# Fitting a minibinder to a Rhodococcus VOC domain protein

How can a small helical protein cover exposed hydrocarbon without stranding the charges around it? This site, on a VOC domain-containing protein from an unclassified Rhodococcus, mixes nonpolar side chains with carboxylates, basic groups and open backbone. Burying the former tends to help, while burying a polar group without a partner carries a cost.

Target sequence: MDRIRPRRDAECVDSCGRGRHANRDARHRDSSAHQQERKIMTSISRVGNVFYFAEDLPAAIEWYRALLGIDPVDEHPQLAAFDVSGTRLTVHLTDTYNRPAGTAGSASYWDVDDVDAVVAHCVSRRAVAHRGPKTVFTGERLCQVLDPFGNLIGFRQPTAGSAKAIDSILAEPAIDTVIDDPDVHPPHWN

Starting binder, 90 residues: MSYFDRLEENLRRLLARYARRFLREQREFGTFSLESIEQFAEILDELARRVLARAAEKYGFGGEELEELEEILRRIRRYIEELEREVRRQ

Co-folded model of the target and the binder:
Amino acid sequence: MDRIRPRRDAECVDSCGRGRHANRDARHRDSSAHQQERKIMTSISRVGNVFYFAEDLPAAIEWYRALLGIDPVDEHPQLAAFDVSGTRLTVHLTDTYNRPAGTAGSASYWDVDDVDAVVAHCVSRRAVAHRGPKTVFTGERLCQVLDPFGNLIGFRQPTAGSAKAIDSILAEPAIDTVIDDPDVHPPHWN
Amino acid sequence: MSYFDRLEENLRRLLARYARRFLREQREFGTFSLESIEQFAEILDELARRVLARAAEKYGFGGEELEELEEILRRIRRYIEELEREVRRQ
Repeated sequence: MDRIRPRRDAECVDSCGRGRHANRDARHRDSSAHQQERKIMTSISRVGNVFYFAEDLPAAIEWYRALLGIDPVDEHPQLAAFDVSGTRLTVHLTDTYNRPAGTAGSASYWDVDDVDAVVAHCVSRRAVAHRGPKTVFTGERLCQVLDPFGNLIGFRQPTAGSAKAIDSILAEPAIDTVIDDPDVHPPHWN
Repeated sequence: MSYFDRLEENLRRLLARYARRFLREQREFGTFSLESIEQFAEILDELARRVLARAAEKYGFGGEELEELEEILRRIRRYIEELEREVRRQ
């Protein structure tokens, strides 16, 4: 299965010829461009950093160190930051601006190889399973936990389990009716 | 109606059922990643192939019957393309 050529990390490309005209944004030059600059040509690209908050910062740093299996790349009296495959995960002391949001804020989802193992680890370290784990049709597996400090954190297992999802479907009794419709006789029936 | 006609009809109904499931999940969670739509068609294709293979194994289908299943699979692949287009319109 995995030796079948994947779409080559297709930069979705084709999806969009969009990749192609990004190359031209570097050529702005005339006085019409001056009016355009007043309209602000700002782009948003990717999530660079996700913040979680805690009253007990040392405990939170250790909780995330154990979850991520790595040490922070940056530490200060009010925060520590981890480098998670190029995206920063920052654990920050609660202050007058921010506190853990629980289910009242946005949810970040981090890709993991095994959602069930991650949830079991989190629960063993006093997180609460909040939503899922649940396998959706594509075989992706999704969950959310509340960490002990009040942050909601999501995990996604990309569909490495398509074959497993298909095996589960093929075990359903309805498949027998597809193959053995009672209203017809197969070719070898007398 | 022949066995093969009914097998094809039932397989189309099965695939439509799973396409509706995907659409319900898409409305609930969105397309969680861009890969999900590509995987939708791949999953339906693999499901169709495995159902047809199971029928062939169960009844010991040989040459002529296997040719019937190949024709079914070609028509089913066109149907999967239709389902994929419907999903992309959402």

All structures here are models, and every effect on binding is a computed estimate that no experiment has checked. Each variant adds several substitutions to the incumbent, the best design so far, and is compared with it.

## The target's strands and adjoining loops

The first variant combines R21W, E25F and S36N. Binder R21 and E25 lie against target F137, E25 also touching V136 and hydrogen-bonding to the F137 backbone, while binder S36 bonds to target E140. The result is a large predicted loss. The model cannot place the binder reliably; one plausible cause is that phenylalanine cannot make E25's hydrogen bond.

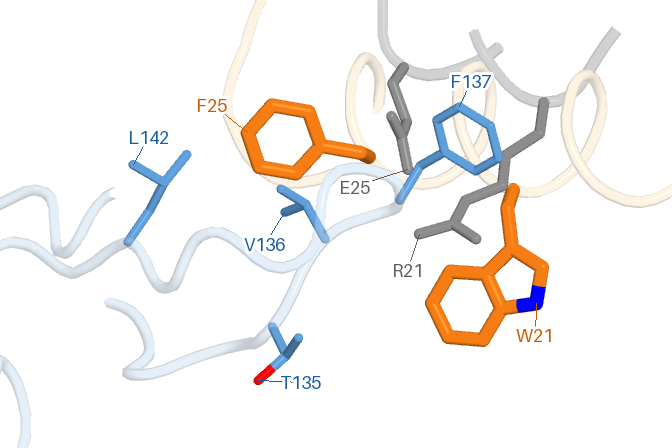
E25F and R21W near target V136 and F137, with old side chains gray, new ones orange and target residues blue. Dashes in these pictures mark polar contacts in a single prediction; the discussion ignores those that don't recur across predictions.

Next come Y3F, Y18P and F32S. Binder Y3 bonds to the backbone of target I179, Y18 touches target F137 and I169 and bonds to E172, and F32 covers target Y109, L142 and R156. This variant comes out far behind in the prediction. Its placement is uncertain. Both tyrosine hydroxyls are gone, and proline probably disrupts helix 1.

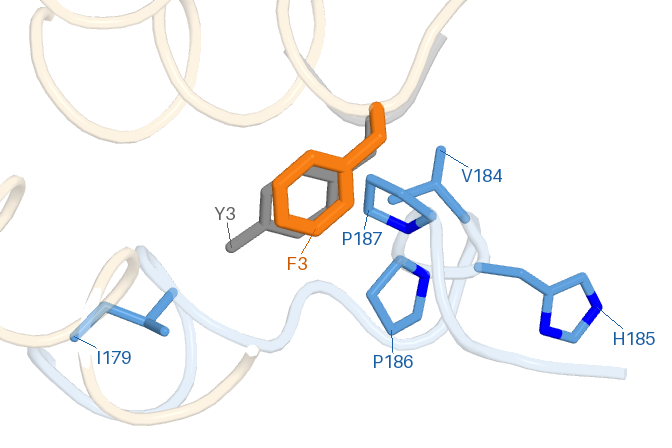
Y3F laid onto the earlier pose, beside target I179 and V184 through P187.

F32R arrives with F40W, E42R and R74A. Binder F32 covers the Y109 patch and F40 meets target F137, whereas E42 and R74 have no lasting partner. A loss is predicted. W40 still reaches F137, but R32 leaves its patch, and binder E28 gains a backbone bond to target R131. These contacts do not single out a cause.

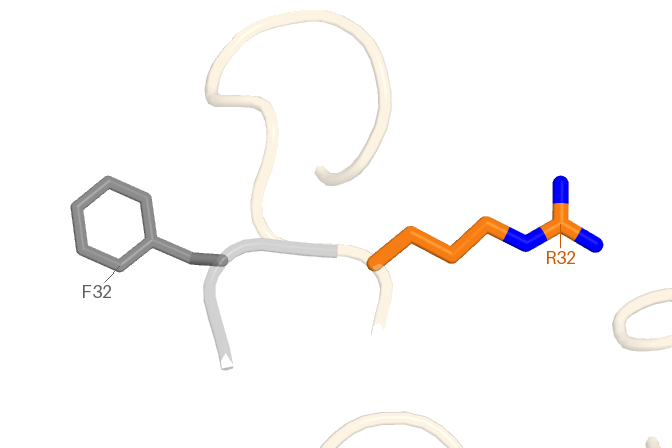
F32R, with the old binder laid onto the new pose and no target residue near enough to draw.

## Along the first helix

In the variant with N10Y, E25I and E35G, binder N10 starts out against target V178 and bonded to D181, E25 holds the target's F137 backbone, and E35 is free. The predicted loss is large. No dependable complex emerges, perhaps because two hydrogen-bonding positions are disturbed and glycine loosens helix 2.

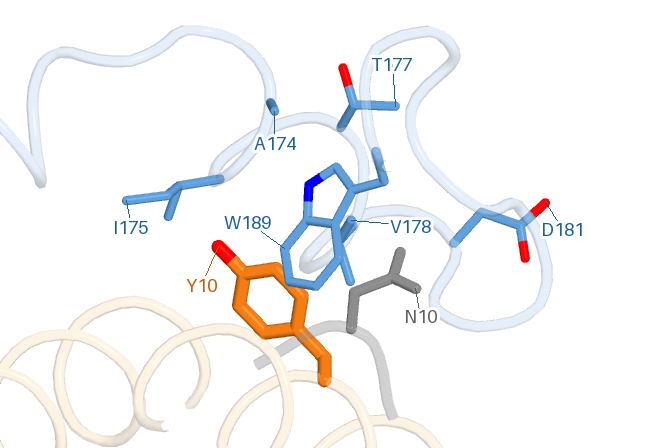
N10Y among target residues including V178 and D181.

F4M, F29Q, S33K and E65H follow. Binder F4 rests on target P187 and F29 on R131 and V136; S33 grazes target R156, and E65 grazes P187 and H188. The prediction puts this set far behind. With the binding geometry unresolved, the removal of two flat aromatic surfaces is only a possible explanation.

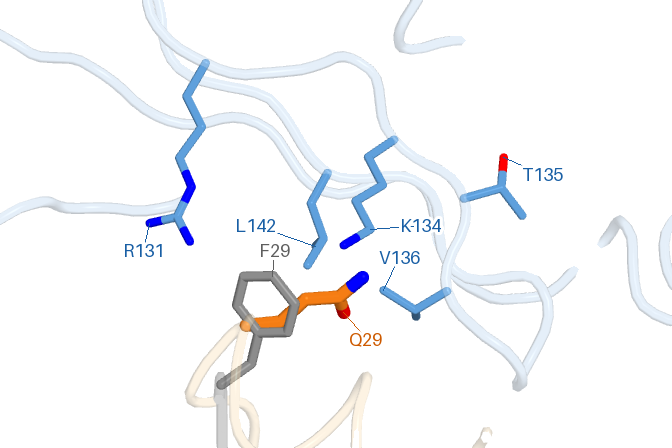
F29Q laid onto the earlier pose, near target R131, K134, V136 and L142.

## The target helix and the flanking contacts

Another variant carries S2N, T31V and L47V. Binder S2 brushes target V184, T31 has no regular partner, and L47 meets target I169 and L170. It yields a predicted gain and becomes the incumbent, so all three substitutions carry forward. V47 touches only I169, N2 still brushes V184, and V31 stays off the target. Binder E28 gains a backbone bond to target R131, while L14 loses target I175. A smaller residue 47 may let the helices settle differently, but no substitution is isolated.

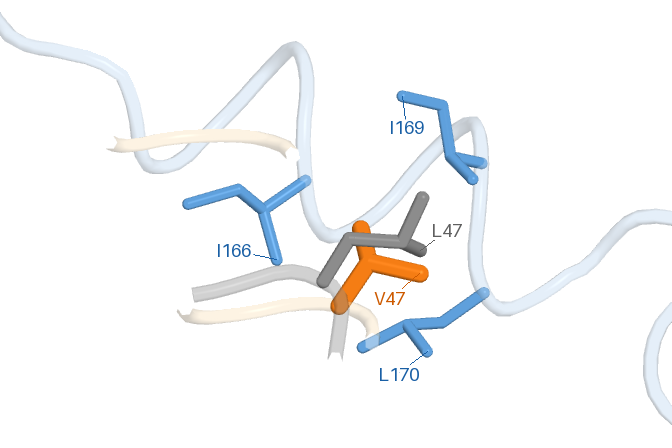
L47V facing target I166, I169 and L170.

N10W, E28W, F29I and F61L span the interface. Binder N10 bonds to target D181, E28 forms a salt bridge with K134, F29 contacts R131, K134, V136 and L142, and F61 meets P187. A large predicted loss results. The binder shifts: W10 drops the D181 bond, W28 the salt bridge, and I29 keeps only L142, while L61 moves to P186. Extra bulk apparently cannot make up for the lost polar pairings and F29's reach.

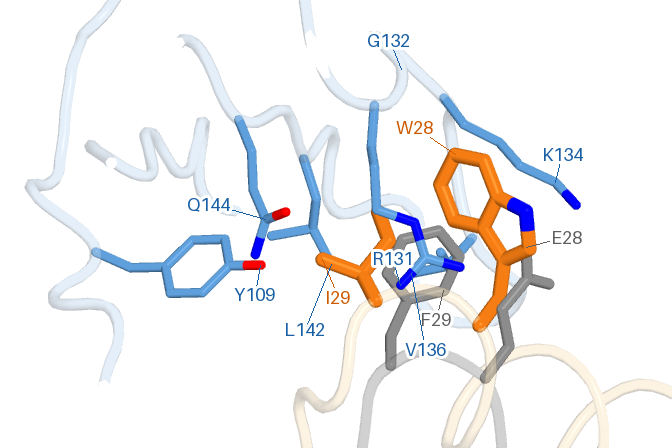
F29I and E28W beside target R131, K134, V136 and L142.

Q26H, G62S and R74A alter the periphery, where binder G62 skims target N190 and Q26 and R74 make no consistent contact. The variant comes out behind in the prediction. None of the new side chains engages the target, so contacts offer little explanation; serine may restrict a loop that suits glycine.

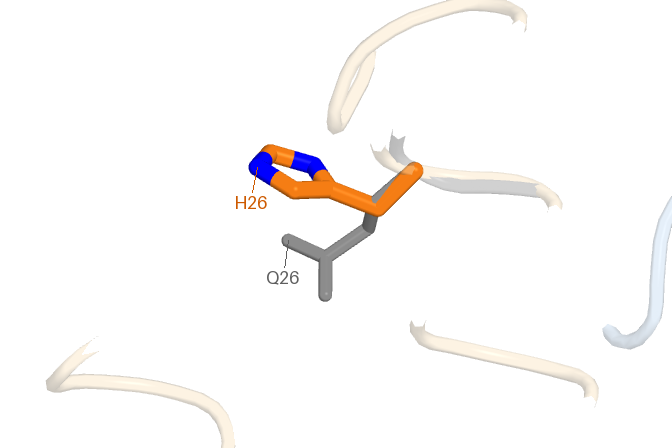
Q26H, with the old binder laid onto the new pose and no target residue within drawing range.

## Around target F137

The next set is F40S, I43D, Y59R and G62N. Binder F40 and I43 both meet target F137, with I43 also reaching T138, S162 and I166. Binder Y59 bonds to target D180 and touches P186, and G62 skims N190. The predicted loss is severe. No trustworthy pose remains, plausibly because a hydroxyl and a carboxylate now face a largely nonpolar patch.

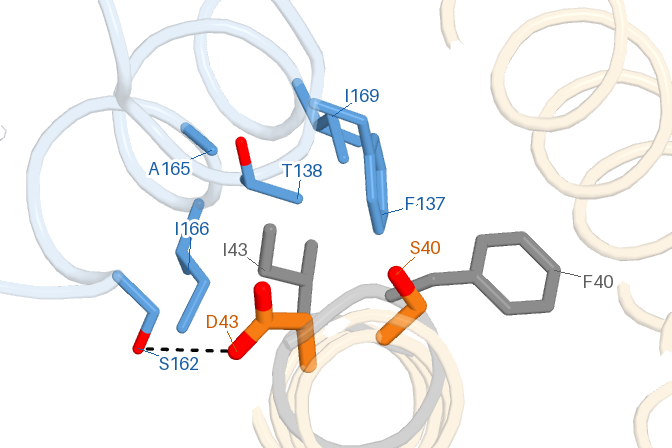
I43D and F40S near target F137, T138, I166 and I169.

E25V joins F40I, R50H and G60I. Binder E25 bonds to the target's F137 backbone, F40 touches that residue, R50 pairs with target D167 beside L170, and G60 has no partner. This design falls far behind in the prediction. V25 retains only V136, H50 only L170, and I40 stays on F137; binder F32 also loses target Y109 and L142. Giving up both a hydrogen bond and a salt bridge is a likely cost.

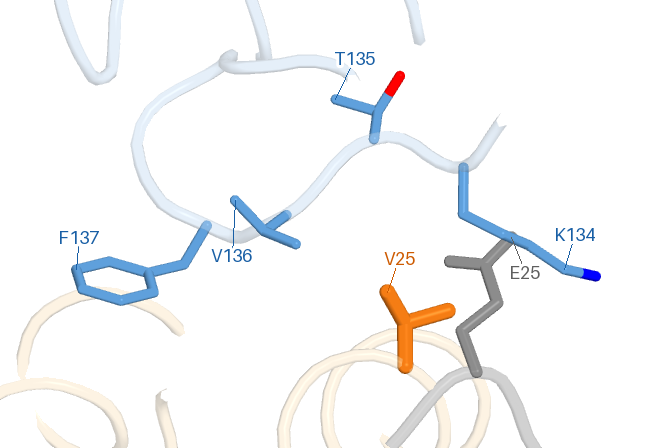
E25V alongside target K134 through F137.

N10F, L14Y, R21Y and V47W each introduce an aromatic ring. Binder N10 and L14 touch target V178, N10 also bonding to D181, while R21 meets F137 and V47 meets I169. The outcome is a large predicted loss. The model finds no convincing arrangement, which suggests crowding, compounded by the missing asparagine amide.

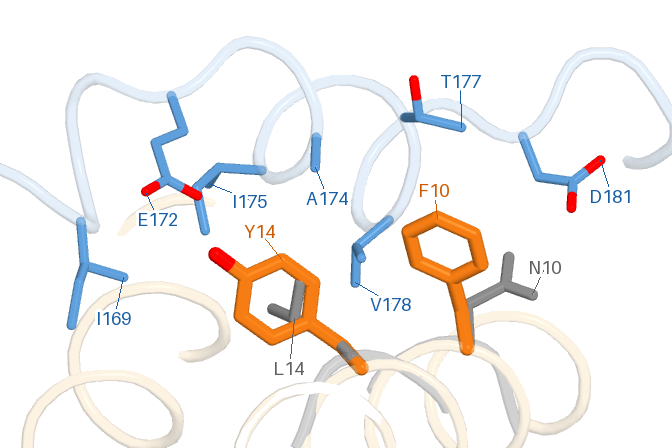
N10F and L14Y laid onto the earlier pose, near target I175, V178 and D181.

## The target's tail and the middle of the site

N2E, Y3H and I43F are tried together. Binder N2 brushes target V184, Y3 bonds to the I179 backbone and lies along H185 through P187, and I43 sits between F137 and I166. The prediction leaves the variant far behind. H3 bonds instead to the D183 backbone, F43 exchanges T138 and S162 for I169, and E2 disengages. Binder F4 loses target P187, and F32 loses Y109 and L142, suggesting that both ends of the interface are unsettled despite some new contacts.

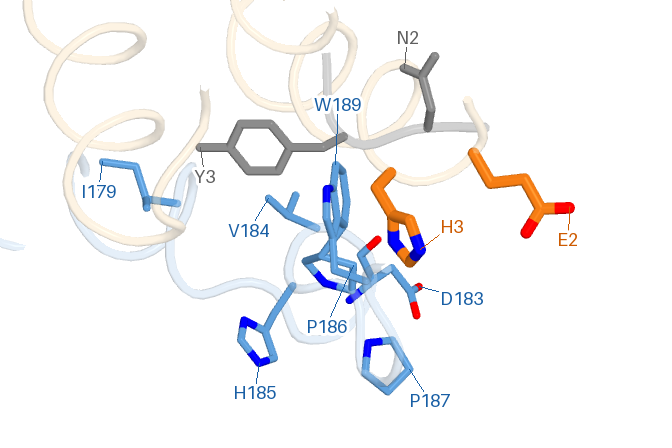
Y3H and N2E beside target I179 and D183 through P187.

With F4P, R21K, E25R and Y59S, the affected contacts are binder F4 with target P187, R21 and E25 with F137, and Y59 with D180 and P186. A large loss is predicted. The binder's position becomes doubtful. Two rings leave the target's proline-rich tail, and reversing the charge at binder position 25 probably breaks its bond to the target backbone.

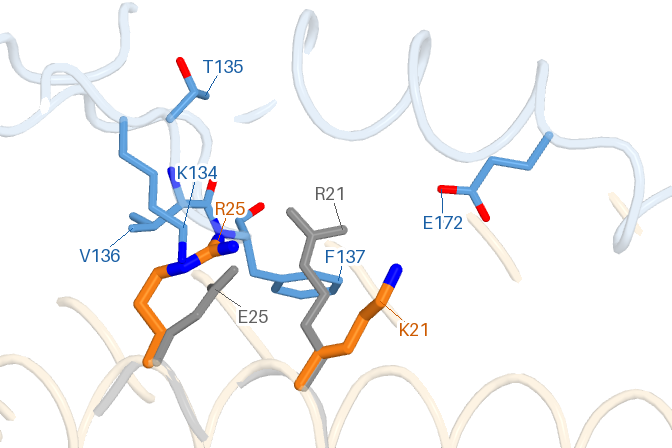
E25R and R21K laid onto the earlier pose, near target K134, F137 and E172.

N2S, F40W, V47I and R49V make up another variant. Binder N2 grazes target V184, F40 meets F137, V47 meets I169, and R49 is unpaired. It comes out behind in the prediction. The first three positions keep their partners, and V49 picks up target I4, R5 and P6. However, binder Y18 and R21 both lose target F137, possibly displaced by the larger tryptophan.

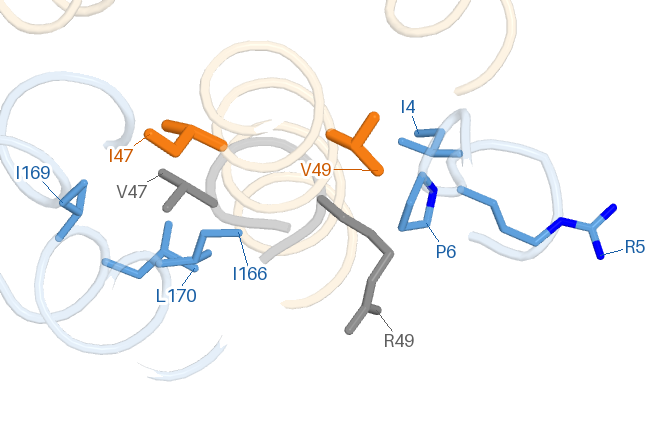
R49V and V47I with target I4 through P6, I166, I169 and L170.

## Nonpolar patches across the site

L11H, L14I, V47T and E65D act on both flanks and the center. Binder L14 contacts target V178, which L11 only grazes; V47 meets I169, and E65 lightly touches P187, W189 and N190. The net effect is a predicted loss. Yet I14 adds A174 and I175, T47 adds L170, and D65 bonds to H188. Placing polar histidine and threonine in nonpolar surroundings may cost more than these contacts return.

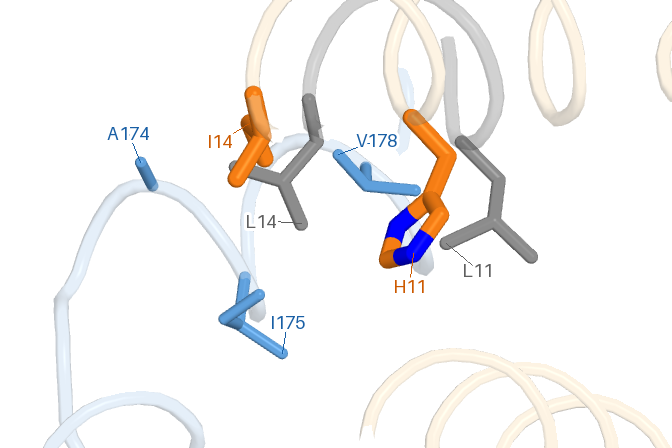
L14I and L11H near target A174, I175 and V178.

Q26H and R74A reappear with F32L and F40M. Binder Q26 and R74 have no stable partner, F32 covers target Y109, L142 and R156, and F40 meets F137. This variant comes out ahead in the prediction and becomes the incumbent. H26 now lies against target V136, F137 and T138, and M40 keeps F137, which binder R21 loses. L32 leaves the target, but binder V31 reaches L142 and F29 gains a backbone bond to Y109. Since Q26H and R74A earlier accompanied a predicted loss, context seems to matter: flexible methionine and smaller leucine may allow a closer fit.

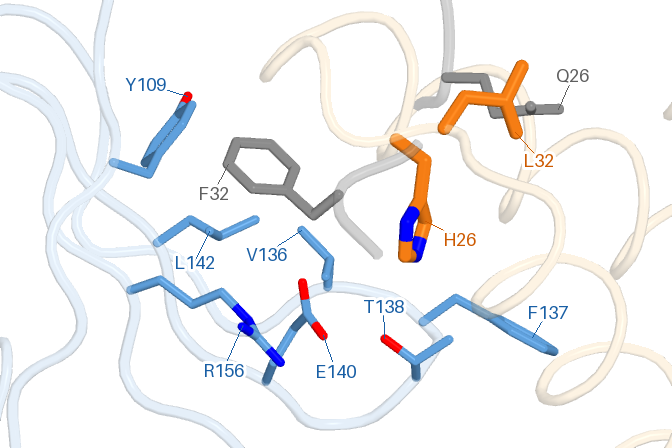
Q26H and F32L near target Y109, V136 through T138, and L142.

## What the site asks of a binder

The best design overall carries S2N, Q26H, T31V, F32L, F40M, L47V and R74A. Its modeled interface is confident, and it comes out far ahead of the start in the prediction.

Final binder: MNYFDRLEENLRRLLARYARRFLREHREFGVLSLESIEQMAEILDEVARRVLARAAEKYGFGGEELEELEEILARIRRYIEELEREVRRQ

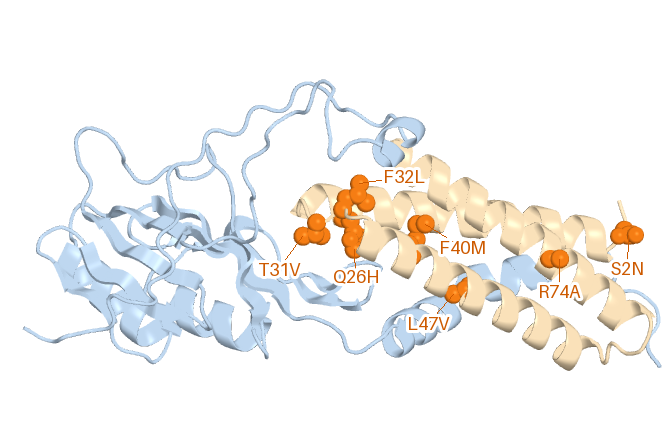
The final complex, with the target pale blue, the binder pale orange and side chains that differ from the start as orange spheres.

Because substitutions came in groups, the lessons for individual positions are inferences. The predictions favor surrounding target F137 with binder Y18, F22, H26, M40, I43 and L44, and facing target I169 with a compact nonpolar residue such as V47. They also favor an aromatic residue at binder position 29 over target V136 and L142, and rings at 3, 4, 59 and 61 along target P186 and P187.

The favored designs keep specific polar partners: binder E25 for the target's F137 backbone, N10 for D181, Y3 for the I179 backbone, Y59 for D180, E28 for K134 and R50 for D167. Every variant replacing E25 or N10 shows a large predicted loss. The predictions argue against trading these partners for hydrophobic bulk, putting tryptophan at binder position 40 or 47, placing charge at 43, or inserting proline into helix 1.